# Nanobody mutations at the MqsR interface

The target is the motility quorum-sensing regulator MqsR from Gammaproteobacteria: MDNSMSESRRPSYNLNDIKKAFNNEHKLRMTVSAKQGQLALGFSDHDVVEAIQSLTSTDFYKSMAPVTPGFTAWQDVYKANFKGVHLYIKFQVNTYGELILSFKEK

The starting binder is a nanobody (VHH): QVQLVESGGGLVQPGGSLRLSCAASGFTISDHIQIWVRQAPGKGPEWIAWIPLNGRPYRDDSTKGRFTISRDNAKNTLYLQMTSLKPEDTALYYCARLSLVLASFDYRGPGTQVTVSS

Structure prediction before any mutation:
Amino acid sequence: MDNSMSESRRPSYNLNDIKKAFNNEHKLRMTVSAKQGQLALGFSDHDVVEAIQSLTSTDFYKSMAPVTPGFTAWQDVYKANFKGVHLYIKFQVNTYGELILSFKEK
Amino acid sequence: QVQLVESGGGLVQPGGSLRLSCAASGFTISDHIQIWVRQAPGKGPEWIAWIPLNGRPYRDDSTKGRFTISRDNAKNTLYLQMTSLKPEDTALYYCARLSLVLASFDYRGPGTQVTVSS
């Protein structure tokens, strides 16, 4: 019951719209932890854009209900293999309607 | 053209129920993200509930489970079921469509007034 309410096998966001939102490095909006992880992996902003543009619907893993108090938007999680690194890339809309990306190495 | 038109508001006694409708035209609602927003006099807009593409809604705890968002894809219509209404629920209720590319709401309806008063 609680698991079915907290996860979905269907995305919350249209992938093509995500790609349009993040189609150049000046449009990126990343969590602080994602920016730190990007730098630790040696990825440029261009690399992050390229990783997002390479996503397909088969990379979709799950959509998750928000877990942070005050957030009301679902989170879409993708599994990507980019430049030899296995990443979980996550997208979520904030309370201003802005799409935010995060990621971590898996 | 894209339109959102709300209906179902009105005057209702405390403890009553209403179902608001938002009829969409010019786009398919299951391809987009919509939310219900309310705005009371002298207050800023308040996100009530939203429904993502997958149709699995999330409710803000501020309504304590009294409001339920849903949609009927065949009728291209979004709903807000409101129960146990209170005077503080008095507001203009409107639906809006989110654009990820614009990072804002690109379309909204004129709204339907809900007034909860004895």

The site on MqsR includes an N-terminal loop around Ser12 and Tyr13, the following helix with Asp17 and Lys20, a loop carrying Thr72 to Trp74, and the strands and turn from Val93 to Leu99. The binder's CDR2 faces the two loops, while CDR3 faces the helix and strands. Residues are numbered sequentially along each chain, without an antibody numbering scheme.

Nothing here has been tested in an assay; all structures and effects on binding are computed. Each mutant is compared with the parent sequence, meaning the best design up to that point.

## CDR2 beside the target's Tyr13, Trp74 and Val93

P57T replaces a binder proline that only grazes the target's Trp74. The P57T mutant is predicted to bind more strongly, and it becomes the parent sequence. Thr57 makes just as little contact, and hydrogen bonds from the binder to the backbone of the target's Pro11 and Ser4 disappear, so the contacts do not explain the gain.

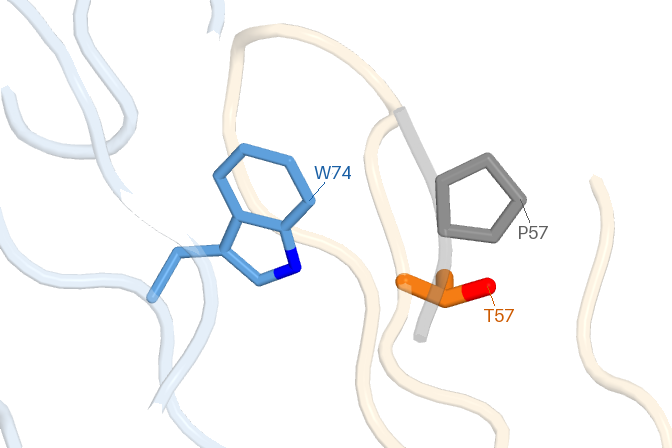
P57T near the target's Trp74, with the old side chain in gray, the new one in orange and target residues in blue. Throughout, dashed lines are the polar contacts of just the one model drawn; the discussion ignores those that don't recur across predictions.

P52W puts a large aromatic ring in place of a proline that rests against the target's Ser12. The predicted outcome is a gain in binding, and the mutation is carried forward. Trp52 keeps the Ser12 contact, reaches Tyr13, Ala73 and Trp74, and hydrogen-bonds to Tyr13. Bridging the two target loops probably outweighs the contacts lost nearby, including those of the binder's Trp50 with Thr72 and Ala73.

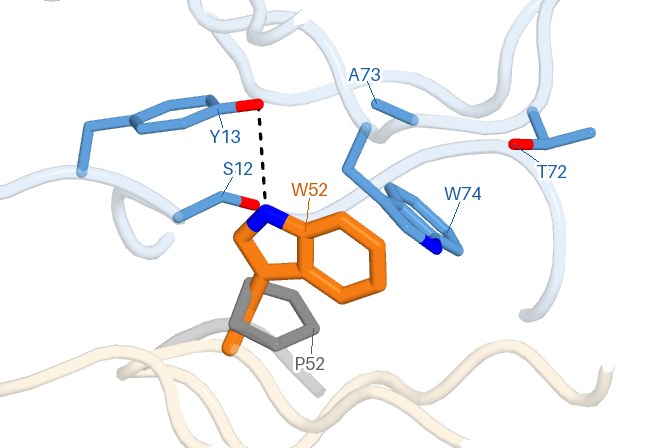
P52W with the target's Ser12, Tyr13, Ala73 and Trp74.

W50F shrinks the binder's Trp50, which now lies against the target's Val93. As modelled, this renders the binder far less sticky toward MqsR, so Trp50 stays. The mutant cannot be placed reliably on the target, leaving its contacts unknown. The smaller ring may fill the space poorly or give CDR2 less support.

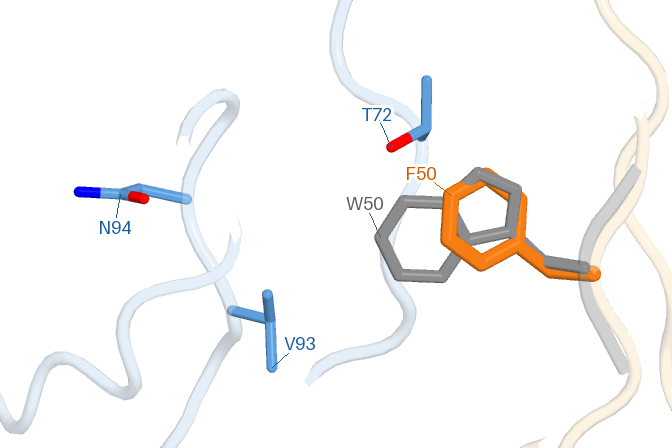
W50F with the target's Thr72, Val93 and Asn94.

W52F makes the same exchange at Trp52, which touches the target's Ser12, Tyr13, Ala73 and Trp74. This mutant is expected to bind more strongly and becomes the parent sequence. Phe52 touches the same residues without the hydrogen bond to Tyr13. That suggests aromatic packing is what matters here, and that the smaller ring fits more comfortably between the loops.

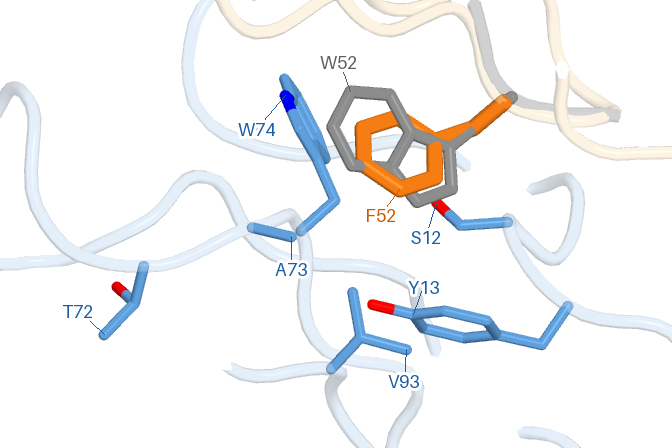
W52F with the target's Ser12, Tyr13, Ala73, Trp74 and Val93.

## CDR2 along the target's N-terminal loop

L53S places a small polar side chain at Leu53, which lies across the target's Ser12, Tyr13 and Asn14 and shares a backbone hydrogen bond with Ser12. The computed outcome is a large loss of binding, and the parent sequence is kept. No dependable bound structure emerges, but serine probably offers too little nonpolar surface to cover this stretch.

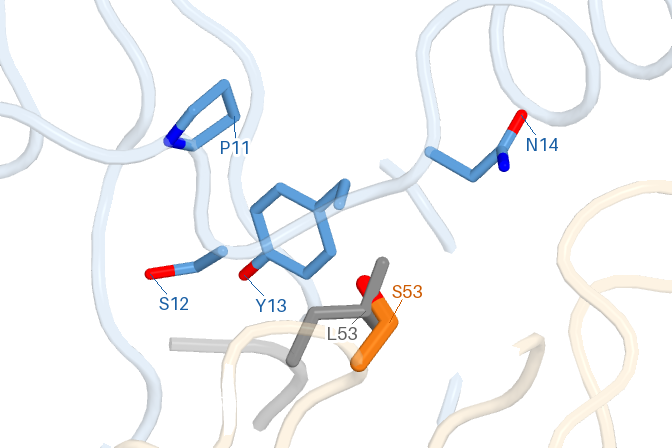
L53S beside target residues Pro11 to Asn14.

L53P swaps the same leucine, with its backbone bond to the target's Ser12, for proline. The mutation is predicted to make the binder much less sticky and is dropped. How this mutant would sit is uncertain. Proline lacks a backbone NH and restricts the chain, either of which could upset the pairing with Ser12.

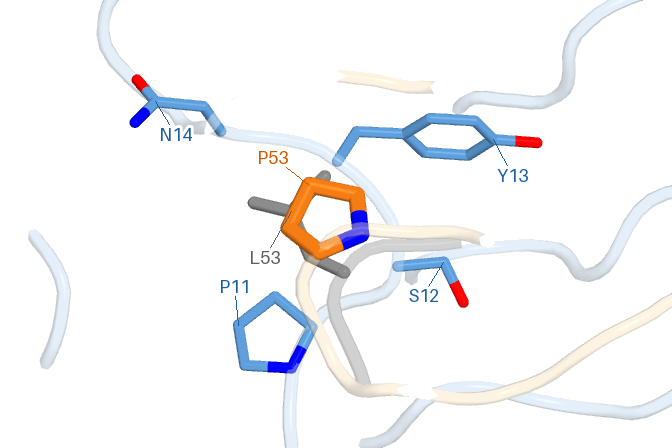
L53P with the target's Pro11, Ser12, Tyr13 and Asn14.

L53V shortens the side chain that spans the target's Ser12 to Asn14 while keeping it hydrophobic. The mutant is predicted to bind less strongly, though the loss is milder than with serine or proline, and Leu53 stays. Val53 retains the backbone bond and the packing against Ser12 and Tyr13 but no longer reaches Asn14. Leucine's extra length therefore appears useful.

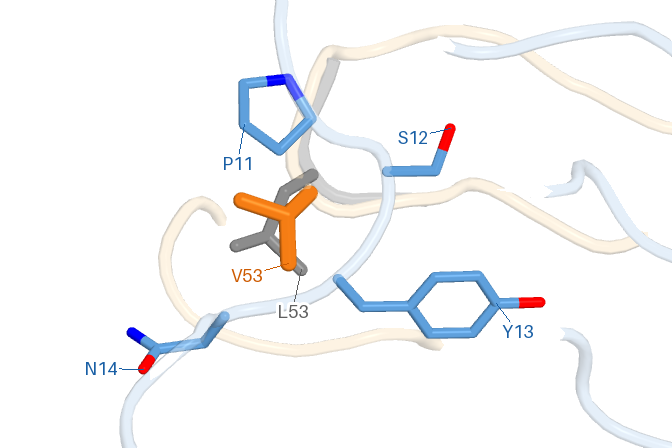
L53V next to the target loop from Pro11 to Asn14.

N54H changes the binder's Asn54, which nestles against the target's Arg10, Pro11 and Ser12 and hydrogen-bonds to Ser8, Ser12 and the Arg10 backbone. The modelled result is a large loss of binding, so the parent sequence stands. His54 touches only Arg10 and makes none of those bonds, and contacts gained elsewhere do not appear to compensate. Although histidine is polar, its ring probably cannot put donors and acceptors where the compact amide does.

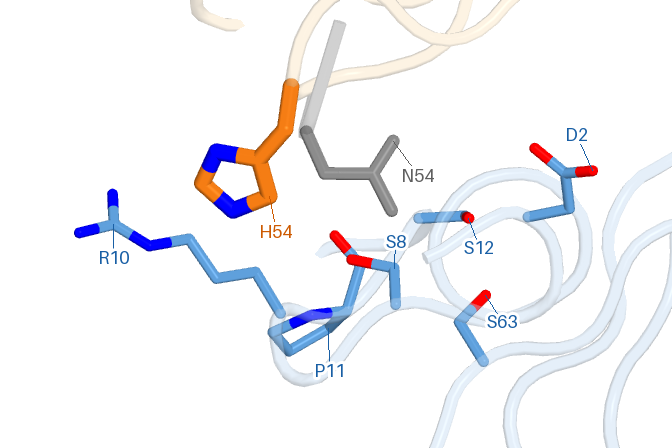
N54H with the target's Ser8, Arg10, Pro11 and Ser12.

R56A trims a binder arginine that touches the target's Trp74 and hydrogen-bonds to the backbone of Glu7. In the prediction, this leaves the binder about as sticky as before, and it is not carried forward. Ala56 still meets Trp74 but loses the Glu7 bond, which suggests that this bond contributes little.

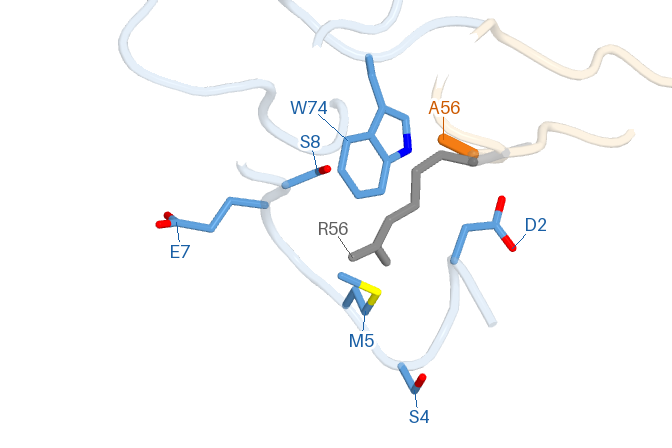
R56A with the target's Ser4, Glu7, Ser8 and Trp74.

N54V puts a branched, nonpolar side chain where Asn54 bonds to the target's Ser8, Arg10 and Ser12. This mutant is expected to bind far less strongly and is set aside. Its position on the target is unresolved, but a valine side chain cannot form hydrogen bonds, which is a likely cause.

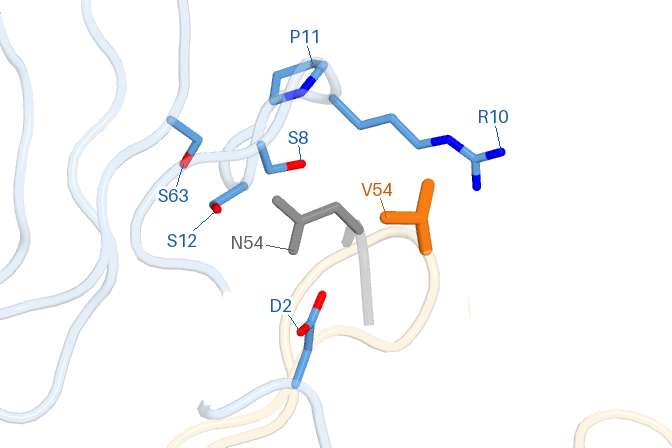
N54V near the target's Ser8 and Arg10 to Ser12.

N54Y replaces the same hydrogen-bonded asparagine with a long aromatic side chain ending in a hydroxyl. The predicted outcome is a loss of binding, and Asn54 is retained. Tyr54 leans on the target's Arg10 and Pro11 without hydrogen-bonding to the loop, while the binder's Arg56 shifts its bond from Glu7 to Ser8. The remaining packing and that shift may explain why tyrosine costs less than histidine or valine.

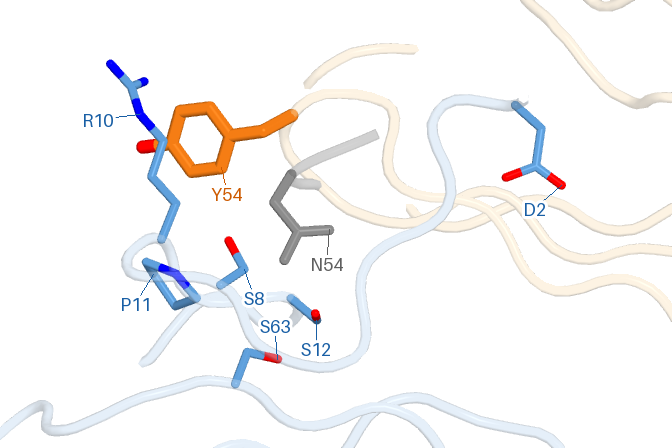
N54Y with the target's Ser8, Arg10, Pro11 and Ser12.

## CDR3 and CDR2 around the target's Gly97, Tyr13 and Val93

L98T introduces a shorter, polar residue at the CDR3 leucine that sits against the target's Gly97. This binder is predicted to stick far less well, so Leu98 stays. There is no trustworthy complex to inspect. Glycine has no side chain to offer, so the binder may need leucine's reach and nonpolar surface to pack there.

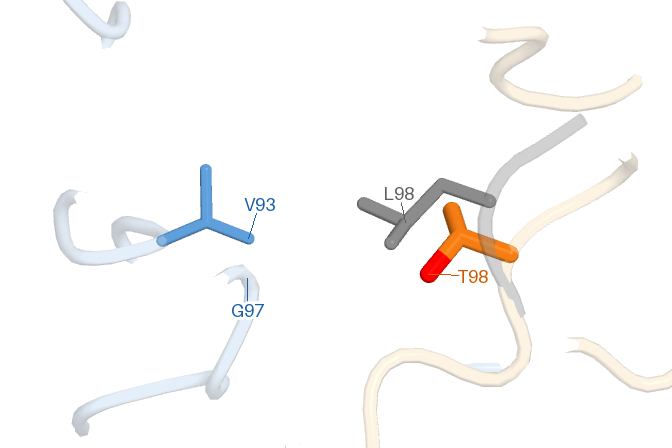
L98T with the target's Val93 and Gly97.

L53W enlarges the CDR2 leucine that covers the target's Ser12, Tyr13 and Asn14. The mutant is expected to bind much less strongly and is not kept. Its binding mode is uncertain, but the indole may be too bulky to let the two backbones pair. Taken with valine, this suggests that position 53 depends on size as well as hydrophobicity.

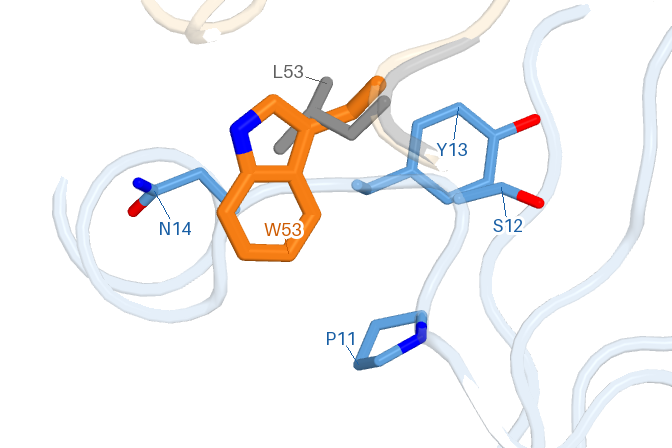
L53W beside target residues Pro11 to Asn14.

W50N substitutes a small amide for the CDR2 tryptophan, which in the parent sequence lies against the target's Val93 and Thr95. The computed result is a large loss of binding, and the parent sequence is unchanged. Asn50 makes no consistent contact with MqsR. Since phenylalanine also fares badly, the position seems to need the full bulk of tryptophan.

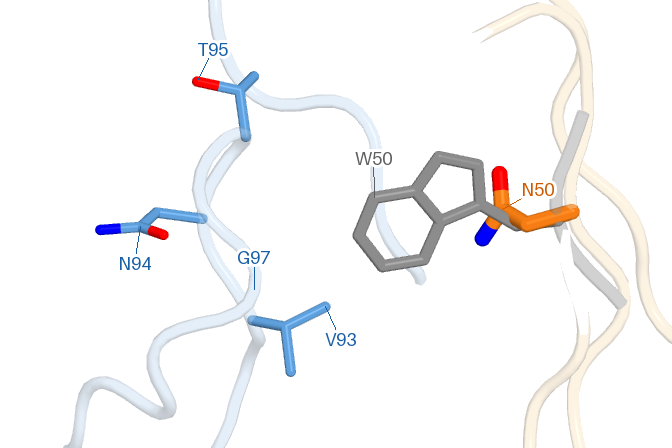
W50N with the target's Val93, Asn94, Thr95 and Gly97.

## CDR3 at the target's helix

L100I moves the branch point of the binder's Leu100, which touches the target's Tyr13 and Asp17. The mutation is predicted to render the binder stickier and joins the parent sequence. Ile100 keeps those contacts and adds the target's Ile18, Val93 and Leu99, while the binder's Val101 now meets Asp17. Leucine and isoleucine are the same size, so the gain probably comes from a shape better suited to this hydrophobic patch.

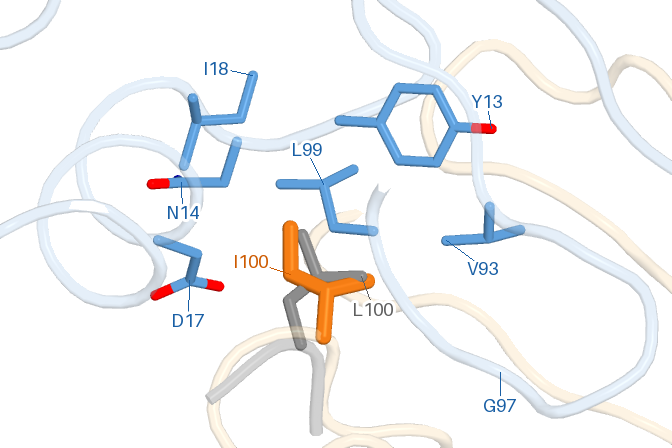
L100I with the target's Tyr13, Asp17, Ile18, Val93 and Leu99.

I100R brings a long, positively charged side chain to where Ile100 touches the target's Tyr13, Asp17, Ile18, Val93 and Leu99. The mutant is predicted to bind far less strongly, so Ile100 stays. The nanobody docks differently, with Arg100 only brushing the target's Val32. Despite the nearby acidic Asp17, the largely nonpolar patch seems unable to accommodate arginine's length and charge.

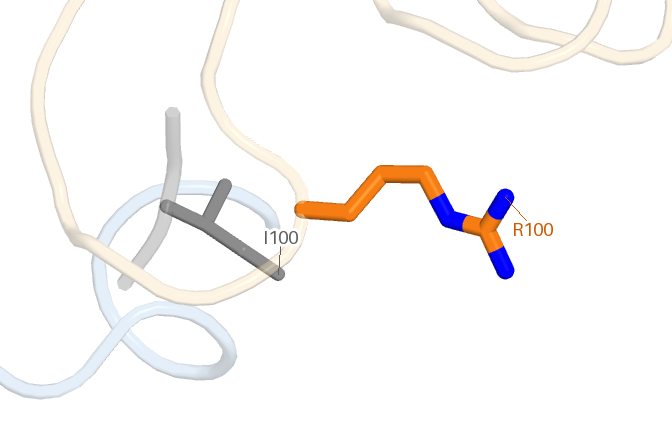
I100R, with the parent binder superimposed on the mutant's pose.

## The interface as a whole

The best design carries P52F/P57T/L100I. It is predicted to bind far more strongly than the starting nanobody, and its interface is modelled with confidence.

Its sequence is: QVQLVESGGGLVQPGGSLRLSCAASGFTISDHIQIWVRQAPGKGPEWIAWIFLNGRTYRDDSTKGRFTISRDNAKNTLYLQMTSLKPEDTALYYCARLSIVLASFDYRGPGTQVTVSS

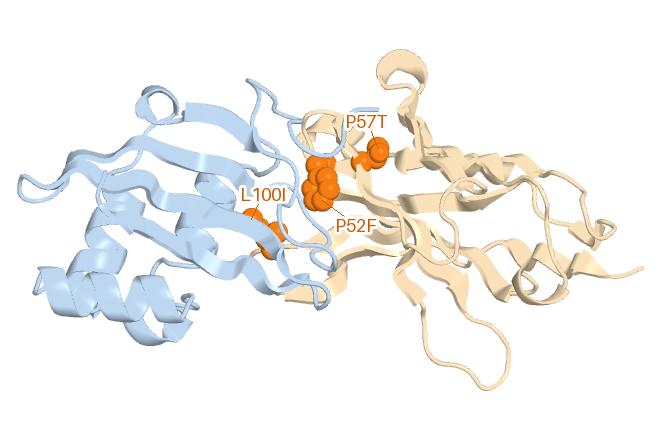
The whole complex, with MqsR in pale blue, the binder in pale orange and the side chains of P52F/P57T/L100I as orange spheres.

The predictions favor a binder that combines closely fitted hydrophobic packing with hydrogen bonds to MqsR's N-terminal loop. In CDR2, they favor a full-sized tryptophan at 50, an aromatic ring at 52 (phenylalanine over tryptophan), leucine at 53 where the backbone pairs with the target's Ser12, and asparagine at 54 to bond with Arg10 and Ser12. Threonine is preferred to proline at 57 for unclear reasons, and 56 tolerates alanine. In CDR3, they favor leucine at 98 against the target's Gly97 and isoleucine at 100 in the patch between helix and strands.

The same predictions argue against shrinking position 50, using a smaller or bulkier residue or proline at 53, giving up the amide at 54, and placing a short polar residue at 98 or arginine at 100.